Mutating a minibinder against a bacterial enamine/imine deaminase

An arginine stood out on our target, a bacterial enamine/imine deaminase, as the only strand residue in a site otherwise built from helices and loops.

Here is the target: MRIERHEVGARMSRAVIHNDTIYLCGQVAEDRKADITDQTETMLAKVDALLEAAGSDRHHLLSATLYLKDMTLFEAMNRVWDAWVPEGKAPARACVEARMASPELLVEISVVAALPATSS

And here is the starting minibinder, 67 residues long: RMIPLLASGDRIEFLVERLNAEGNPIFFKTVIPLGGDSADSDPKVQKWKSFSELPEDLKEKVREARR

Structure prediction before any mutation:
């Protein structure tokens, strides 16, 4: 049983893979001055890219923890999320309010996904 | 839909096509830098709200993927 780490920094790895499970570092929006819809969209585009680069995708989500600056953003964030999640493939999800590293950040996500076993 | 654009020793690039909440296609070019701290080298994203807003080279990539 081995641990594979991608892009290892002093404080964190971009991705960690263990037992066909992918753990992504926290993802945030590209433009921190954008509204919640745009911040959620670009955040999830980063998740898509990182999963694809690891050999997975959003059809293999296991867990997602969403952090919102303010719970009044919940409905608008969910409109983006619901359109992004494949039918029948929603992860185990939590969504909570949190003070994030930058005051402009409206949303952040921590994702765990499975690496598909299709390459037997 | 994920369309690979570049895979090199210093970065990976994708064009992402997906539907927004209204059911309309939106597009993202994502760049994953390699060889850096993830906090300092997070993926970079450029967004277009429609196919017509895409640069011509990216439009061609989408057309190829749709065939």
């Amino acid at each position: 049983m081995r641990i594979e780490r991608h892009e290892v920094g002093a404080r964190m790895s971009r991705a960690v893979i263990h037992n066909d499970t992918i753990y992504l570092c926290g993802q945030v929006a590209e433009d921190r001055k954008a509204d919640i819809t745009d911040q959620t969209e670009t955040m999830l585009a980063k998740v898509d890219a990182l999963l694809e680069a690891a050999g997975s995708d959003r059809h293999h989500l296991l867990s997602a923890t969403l952090y919102l600056k303010d719970m009044t953003l919940f409905e608008a964030m969910n409109r983006v999320w619901d359109a992004w999640v494949p039918e029948g493939k929603a992860p185990a999800r939590a969504c909570v309010e949190a003070r994030m590293a930058s005051p402009e950040l409206l949303v952040e996500i921590s994702v765990v996904a499975a690496l598909p076993a299709t390459s037997s | 839909r994920m369309i690979p654009l570049l895979a090199s020793g210093d970065r990976i690039e994708f064009l992402v096509e997906r539907l927004n909440a209204e059911g309309n296609p939106i597009f993202f070019k994502t760049v994953i830098p390699l060889g850096g701290d993830s906090a300092d080298s997070d993926p970079k994203v450029q967004k277009w709200k429609s196919f017509s807003e895409l640069p011509e080279d990216l439009k061609e990539k989408v057309r190829e993927a749709r065939r």

That arginine, Arg14, hydrogen-bonded to the binder's backbone, while the binder's strands lay against a target helix bearing Ala45, Ala49 and Ala53. All structures and binding outcomes here came from computational prediction, not measurement. Each step mutated the best design so far, so the mutated residues are always the binder's and their contact partners the target's.

Step 1. We begin with Phe28→Asp, on the binder's third strand, where the ring had rested against the target's Glu41, Thr42 and Ala45. The mutation appeared to impair predicted binding severely. No reliable pose emerged, plausibly because packing was lost and a negative charge arrived beside Glu41.

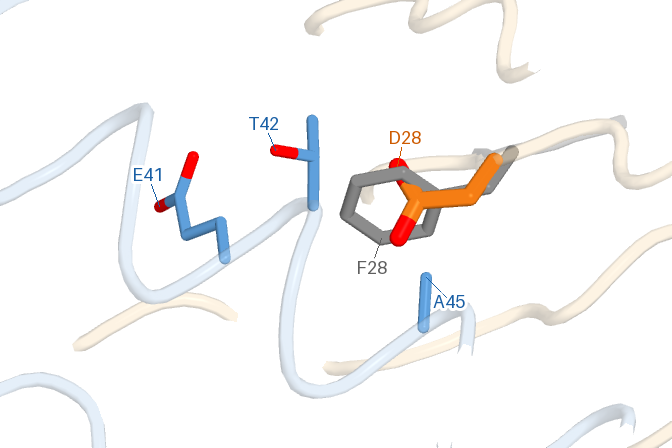
Phe28→Asp laid onto the earlier pose, with the old side chain gray, the new one orange, and target Glu41, Thr42 and Ala45 blue. Each close-up shows one of several predicted models, with close polar atoms joined by dashes; the text counts only contacts that most of the models share.

Step 2. Glu22→Asn changed a loop residue with no lasting target contact. The variant was predicted to bind worse. Its placement became uncertain, which the contacts did not explain.

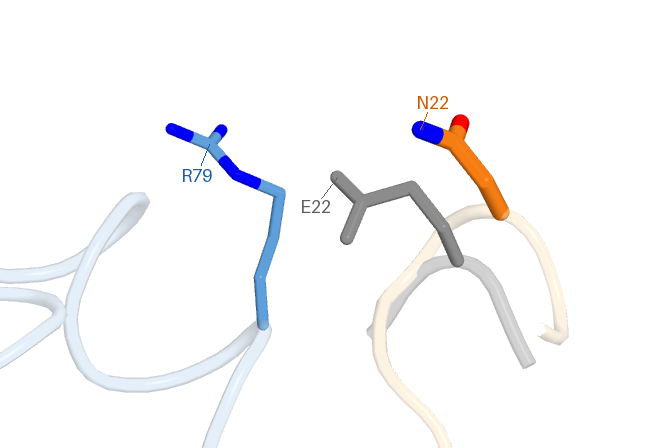
Glu22→Asn, shown with target Arg79.

Step 3. Ile32→Val shortened a third-strand side chain nestled against the target's Arg14, Ala49 and Leu50. The computed strength of binding shrank sharply. The binder found no convincing position, suggesting that isoleucine's extra carbon helped fill this patch.

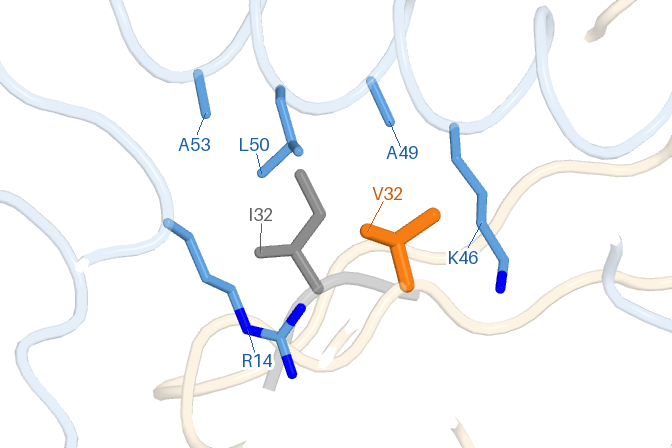
Ile32→Val among target Arg14, Ala49 and Leu50.

Step 4. Phe28→Asn + Asp37→Thr replaced the ring over the target's Glu41, Thr42 and Ala45, along with a loop residue lacking a steady partner. The variant was predicted to associate far less readily. Its pose was unresolved; losing the ring was a likely cause, although the mutations were not separated.

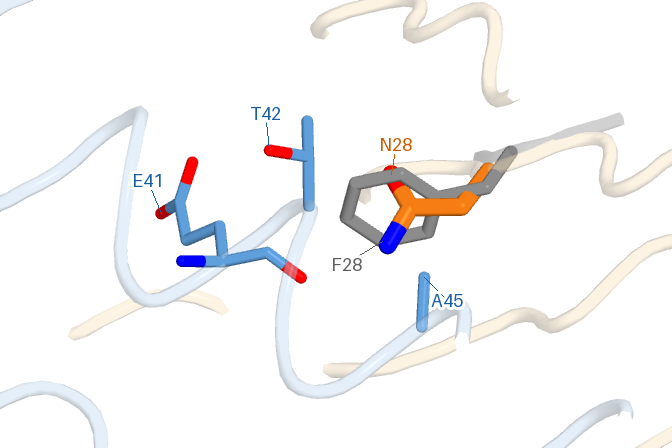
Phe28→Asn on the earlier pose, with target Glu41, Thr42 and Ala45.

Step 5. Ile32→Leu moved a branch in the side chain touching the target's Arg14, Ala49 and Leu50. It left a much weaker predicted binder, with no dependable pose. Since valine had also failed, this spot seemed to need both isoleucine's size and its shape.

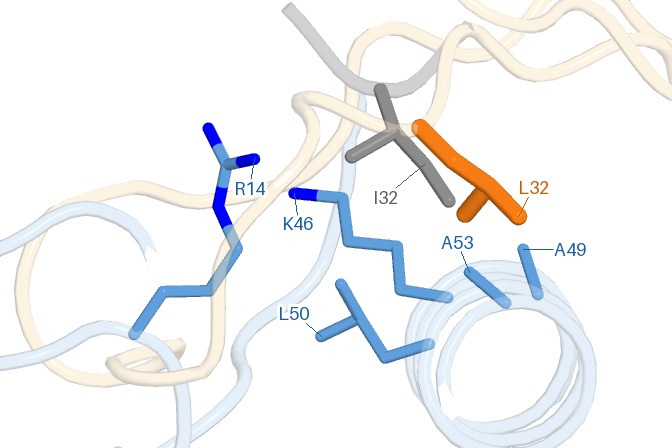
Ile32→Leu on the earlier pose, with target Arg14, Ala49 and Leu50.

Step 6. Val45→Ser altered the fourth strand, where valine had contacted the target's Glu30, Thr42 and Lys46 and made a backbone hydrogen bond to Glu30. It appeared to impair modelled binding greatly. No clear arrangement remained, perhaps because small, polar serine could not replace valine's packing.

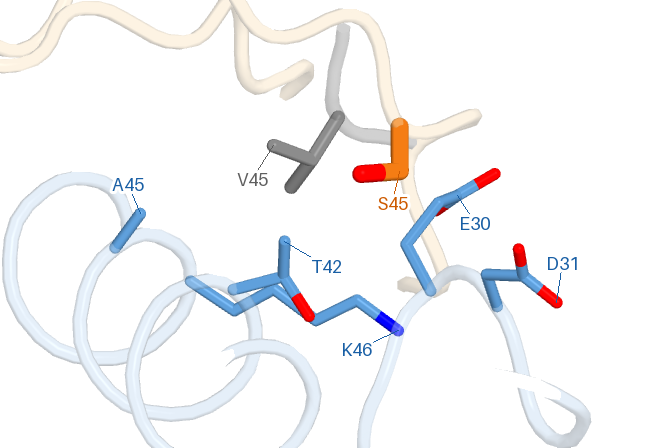
Val45→Ser on the earlier pose, with target Glu30, Thr42 and Lys46.

Step 7. Ser38→Phe enlarged a loop residue that had only grazed the target's Glu7. The variant was predicted to bind far worse. It could not be placed reliably, and the loop may have lacked room for a ring.

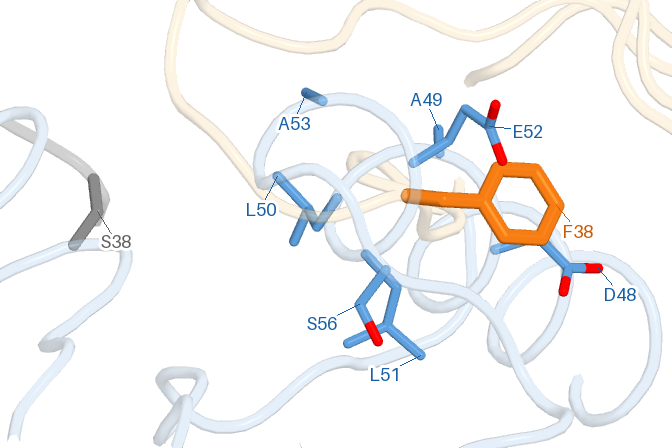
Ser38→Phe on the earlier pose, with target Asp48, Ala49, Glu52 and Ala53.

Step 8. Ile32→Tyr + Ser38→Gln changed both the contact with the target's Arg14, Ala49 and Leu50 and the residue brushing Glu7. Predicted binding strength fell steeply, and no settled pose appeared. Either larger side chain could have crowded the interface.

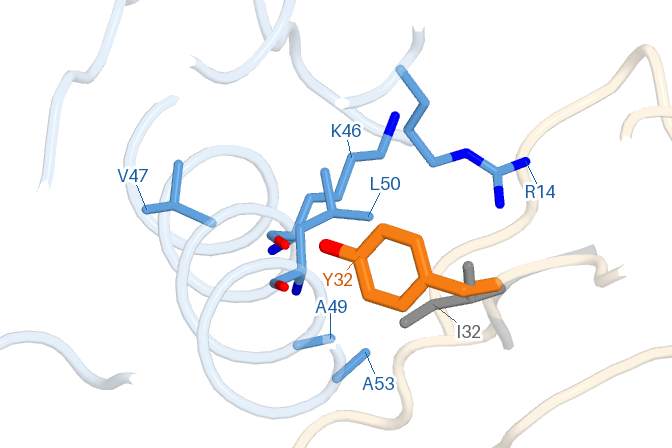
Ile32→Tyr on the earlier pose, with target Arg14, Ala49 and Leu50.

Step 9. Arg18→Glu + Ser41→Ala replaced a second-strand arginine lying against the target's Trp84 and a loop serine with a backbone hydrogen bond to Arg14. The variant was predicted to associate much less readily. Its position was uncertain. Glutamate might have repelled the target's nearby Asp48, but neither mutation was tested alone.

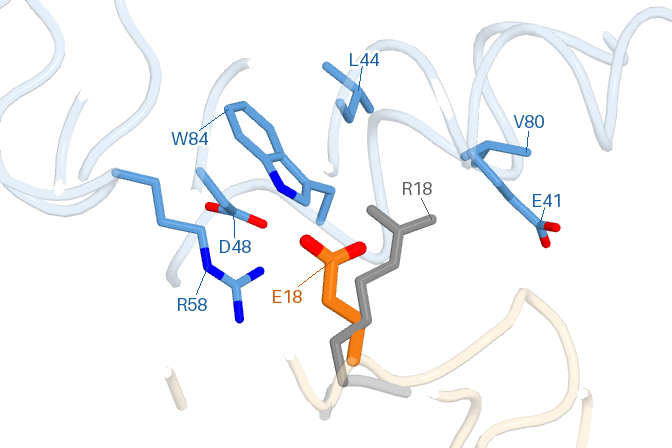
Arg18→Glu on the earlier pose, with target Asp48, Arg58 and Trp84.

Step 10. Met2→Ile + Ser38→Ala changed a first-strand residue resting on the target's Asp48 and Glu52, plus the serine skimming Glu7. The pair left a stronger predicted binder and was carried forward. Ile2 kept the same partners, while Ala38 gained a backbone hydrogen bond to the target's Arg14. The loop may have seated better, though this step could not divide the credit.

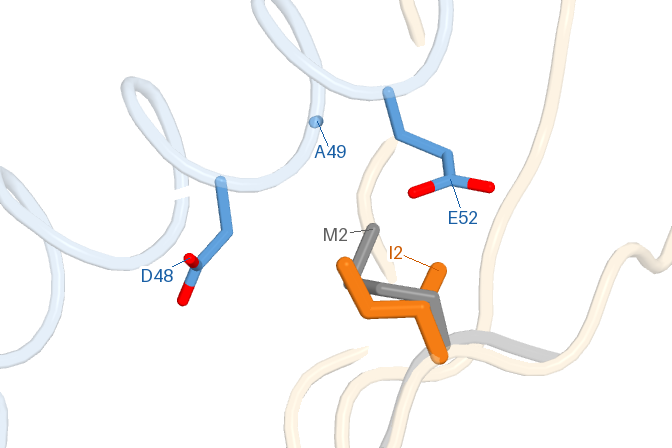
Met2→Ile beside target Asp48, Ala49 and Glu52.

Step 11. Val45→Leu lengthened the side chain meeting the target's Glu30, Thr42 and Lys46. It appeared to damage predicted binding badly, leaving no trustworthy pose. Taken with serine, this suggested a snug space suited to valine, whose branching also favors strands.

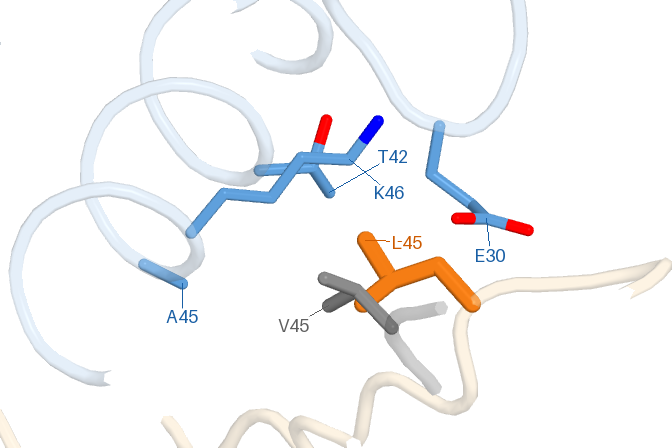
Val45→Leu on the earlier pose, with target Glu30, Thr42 and Lys46.

Step 12. Val16→His changed a second-strand residue touching the target's Asp48. The variant was predicted to bind better and became the best design so far. Histidine reached Ala49 as well as Asp48, perhaps covering the helix more fully. Elsewhere, the binder's Asp37 gained contact with Gly9, and its Phe28 lost Thr42.

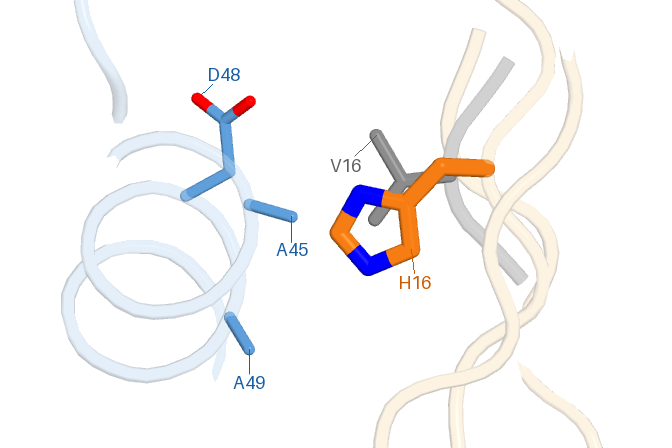
Val16→His beside target Ala45, Asp48 and Ala49.

Step 13. Phe28→Trp enlarged the ring lying on the target's Glu41 and Ala45. Computed binding strength dropped sharply, and the pose became unreliable. Aromatic character alone seemed insufficient; the size probably had to match too.

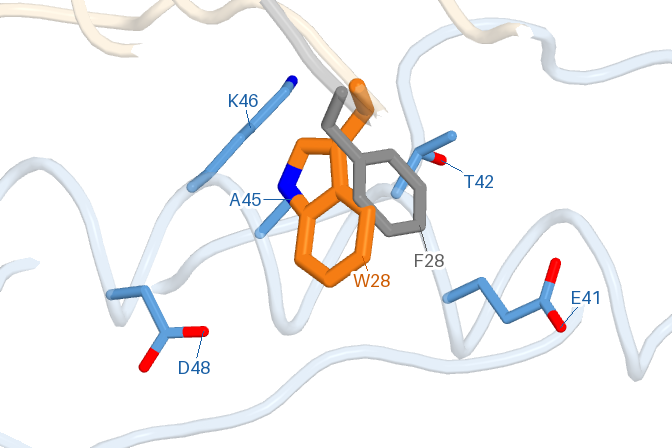
Phe28→Trp on the earlier pose, with target Glu41, Thr42 and Ala45.

Step 14. Asp37→Arg reversed a loop charge against the target's Gly9. The variant was predicted to associate about as readily as the best design so far, and was not kept. Arginine still touched Gly9, although the binder's Ser41 lost its contact with Glu7. Charge apparently mattered little here.

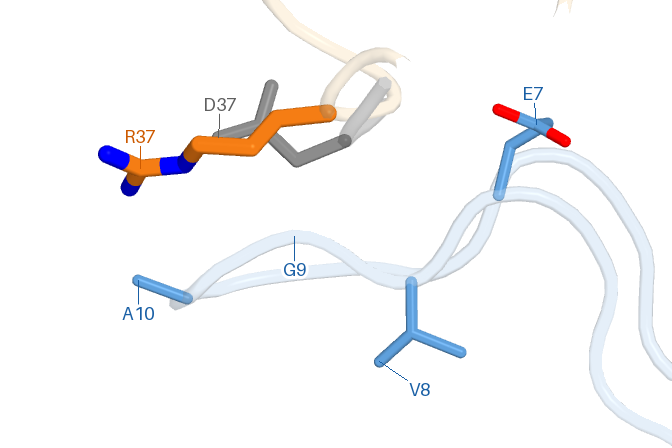
Asp37→Arg near target Glu7, Val8 and Gly9.

Step 15. Asp37→Ser trimmed that same neighbor of the target's Gly9. It left a roughly equal predicted binder, so aspartate stayed. Serine merely brushed Glu7, Val8 and Gly9, suggesting that close packing here was dispensable.

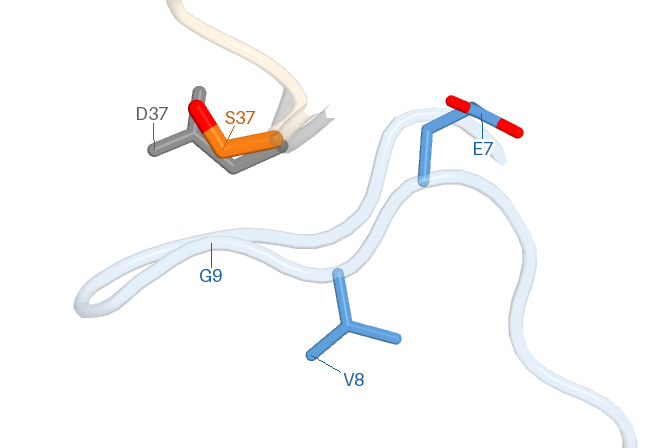
Asp37→Ser near target Glu7, Val8 and Gly9.

Step 16. Ile2→Met restored the original residue where isoleucine had touched the target's Asp48 and Glu52. It appeared to improve predicted binding and was kept. Methionine held the same partners and the binder's His16 lost Asp48, so the contacts offered little explanation. The reversal hinted that Ser38→Ala had driven the gain in step 10.

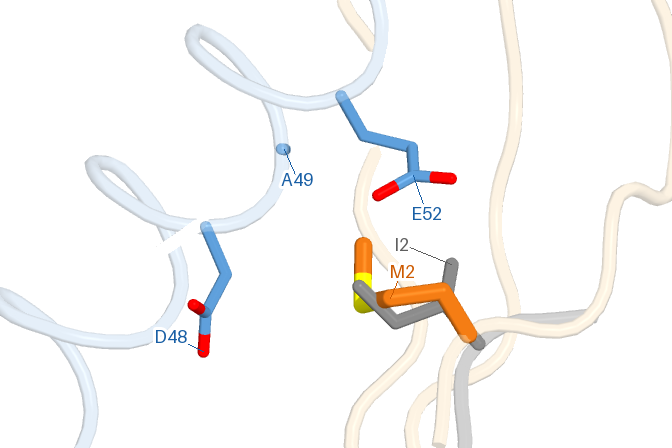
Ile2→Met beside target Asp48, Ala49 and Glu52.

Step 17. Phe14→Ile replaced a second-strand ring spanning the target's Ala49, Glu52 and Ala53. The variant was predicted to bind worse. Isoleucine reached only Ala49; the binder's Met2 lost Asp48, and its His16 and Thr30 lost Ala45. His16 gained contacts with Asp48 and Glu52, including a hydrogen bond to the latter, but these apparently could not replace the ring's coverage.

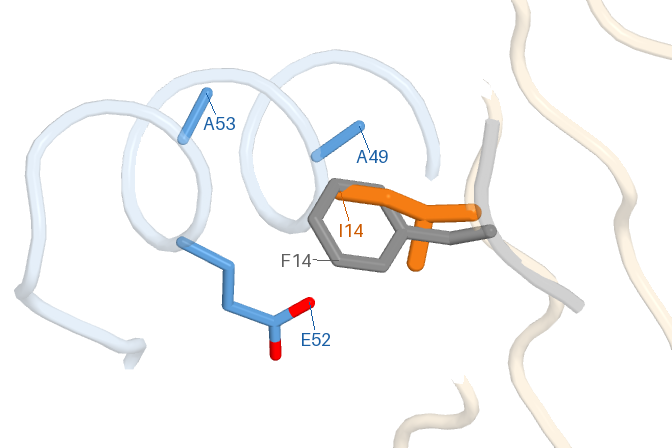
Phe14→Ile facing target Ala49, Glu52 and Ala53.

Step 18. Ile26→Leu changed a third-strand residue that had scarcely reached the target's Glu41. The modelled strength of binding shrank. Leucine actually made fuller contact with Glu41, so the cost may have lain in its weaker preference for strands.

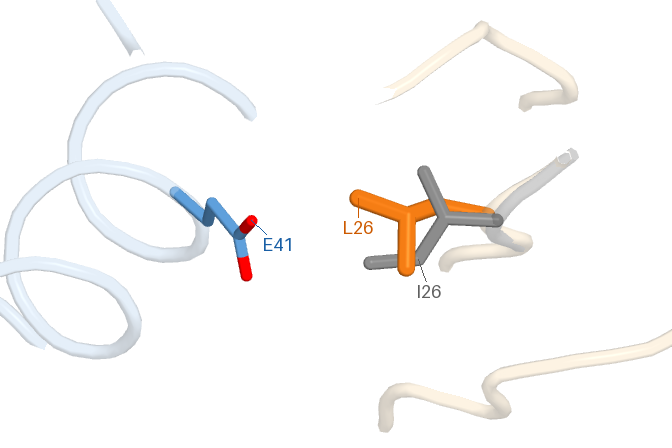
Ile26→Leu beside target Glu41.

Step 19. Phe14→Asn + Phe28→Ile removed one ring from the target's Ala49, Glu52 and Ala53, and another from Glu41 and Ala45. The variant was predicted to associate far less readily. Asn14 only grazed Glu52, and Ile28 kept just Ala45. The binder's Val45 gained Ala45, but its His16 lost that contact and its Met2 lost both partners. Together, the mutations probably uncovered too much of the helix.

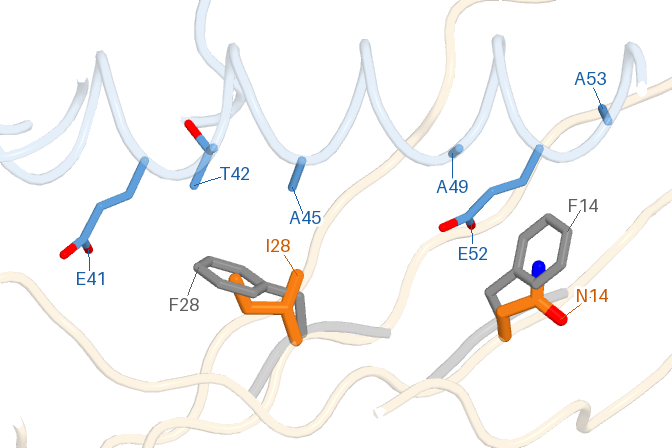
Phe14→Asn + Phe28→Ile with target Glu41, Ala45, Ala49, Glu52 and Ala53.

The best design overall came from step 16 and differed from the start by Val16→His + Ser38→Ala. It was predicted to bind far better than the start, with a confidently modelled interface.

Its sequence was: RMIPLLASGDRIEFLHERLNAEGNPIFFKTVIPLGGDAADSDPKVQKWKSFSELPEDLKEKVREARR

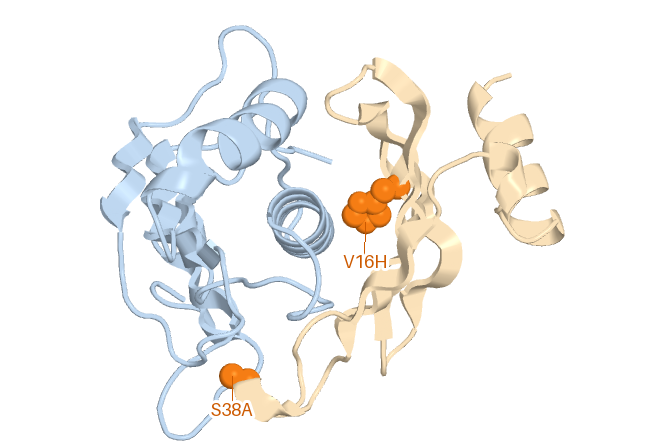
The final complex, with the target pale blue, the binder pale orange, and side chains differing from the start as orange spheres.

So what did this target want? The predictions favored broad, closely fitted coverage of its alanine-rich helix: phenylalanines at binder positions 14 and 28, histidine over valine at 16, and methionine over isoleucine at 2. They also favored the particular branched shapes of the binder's Ile26, Ile32 and Val45. Around that core, the binder's Arg18 formed a salt bridge with Asp48, and its Lys47 with Asp38 and Glu41, though neither charge was tested alone.

In the binder's loop, the predictions favored a small residue at 38, where alanine ended up against the target's Met12 and Ser13 and shared a backbone hydrogen bond with Glu7. The binder's Pro33 and Ser41 held Arg14 through their backbones, while position 37 tolerated acidic, basic or small polar side chains. The changes to avoid, by these predictions, were bulk at 38, polar replacements for the rings or Val45, and even modest reshaping of the branched side chains at 26, 32 and 45.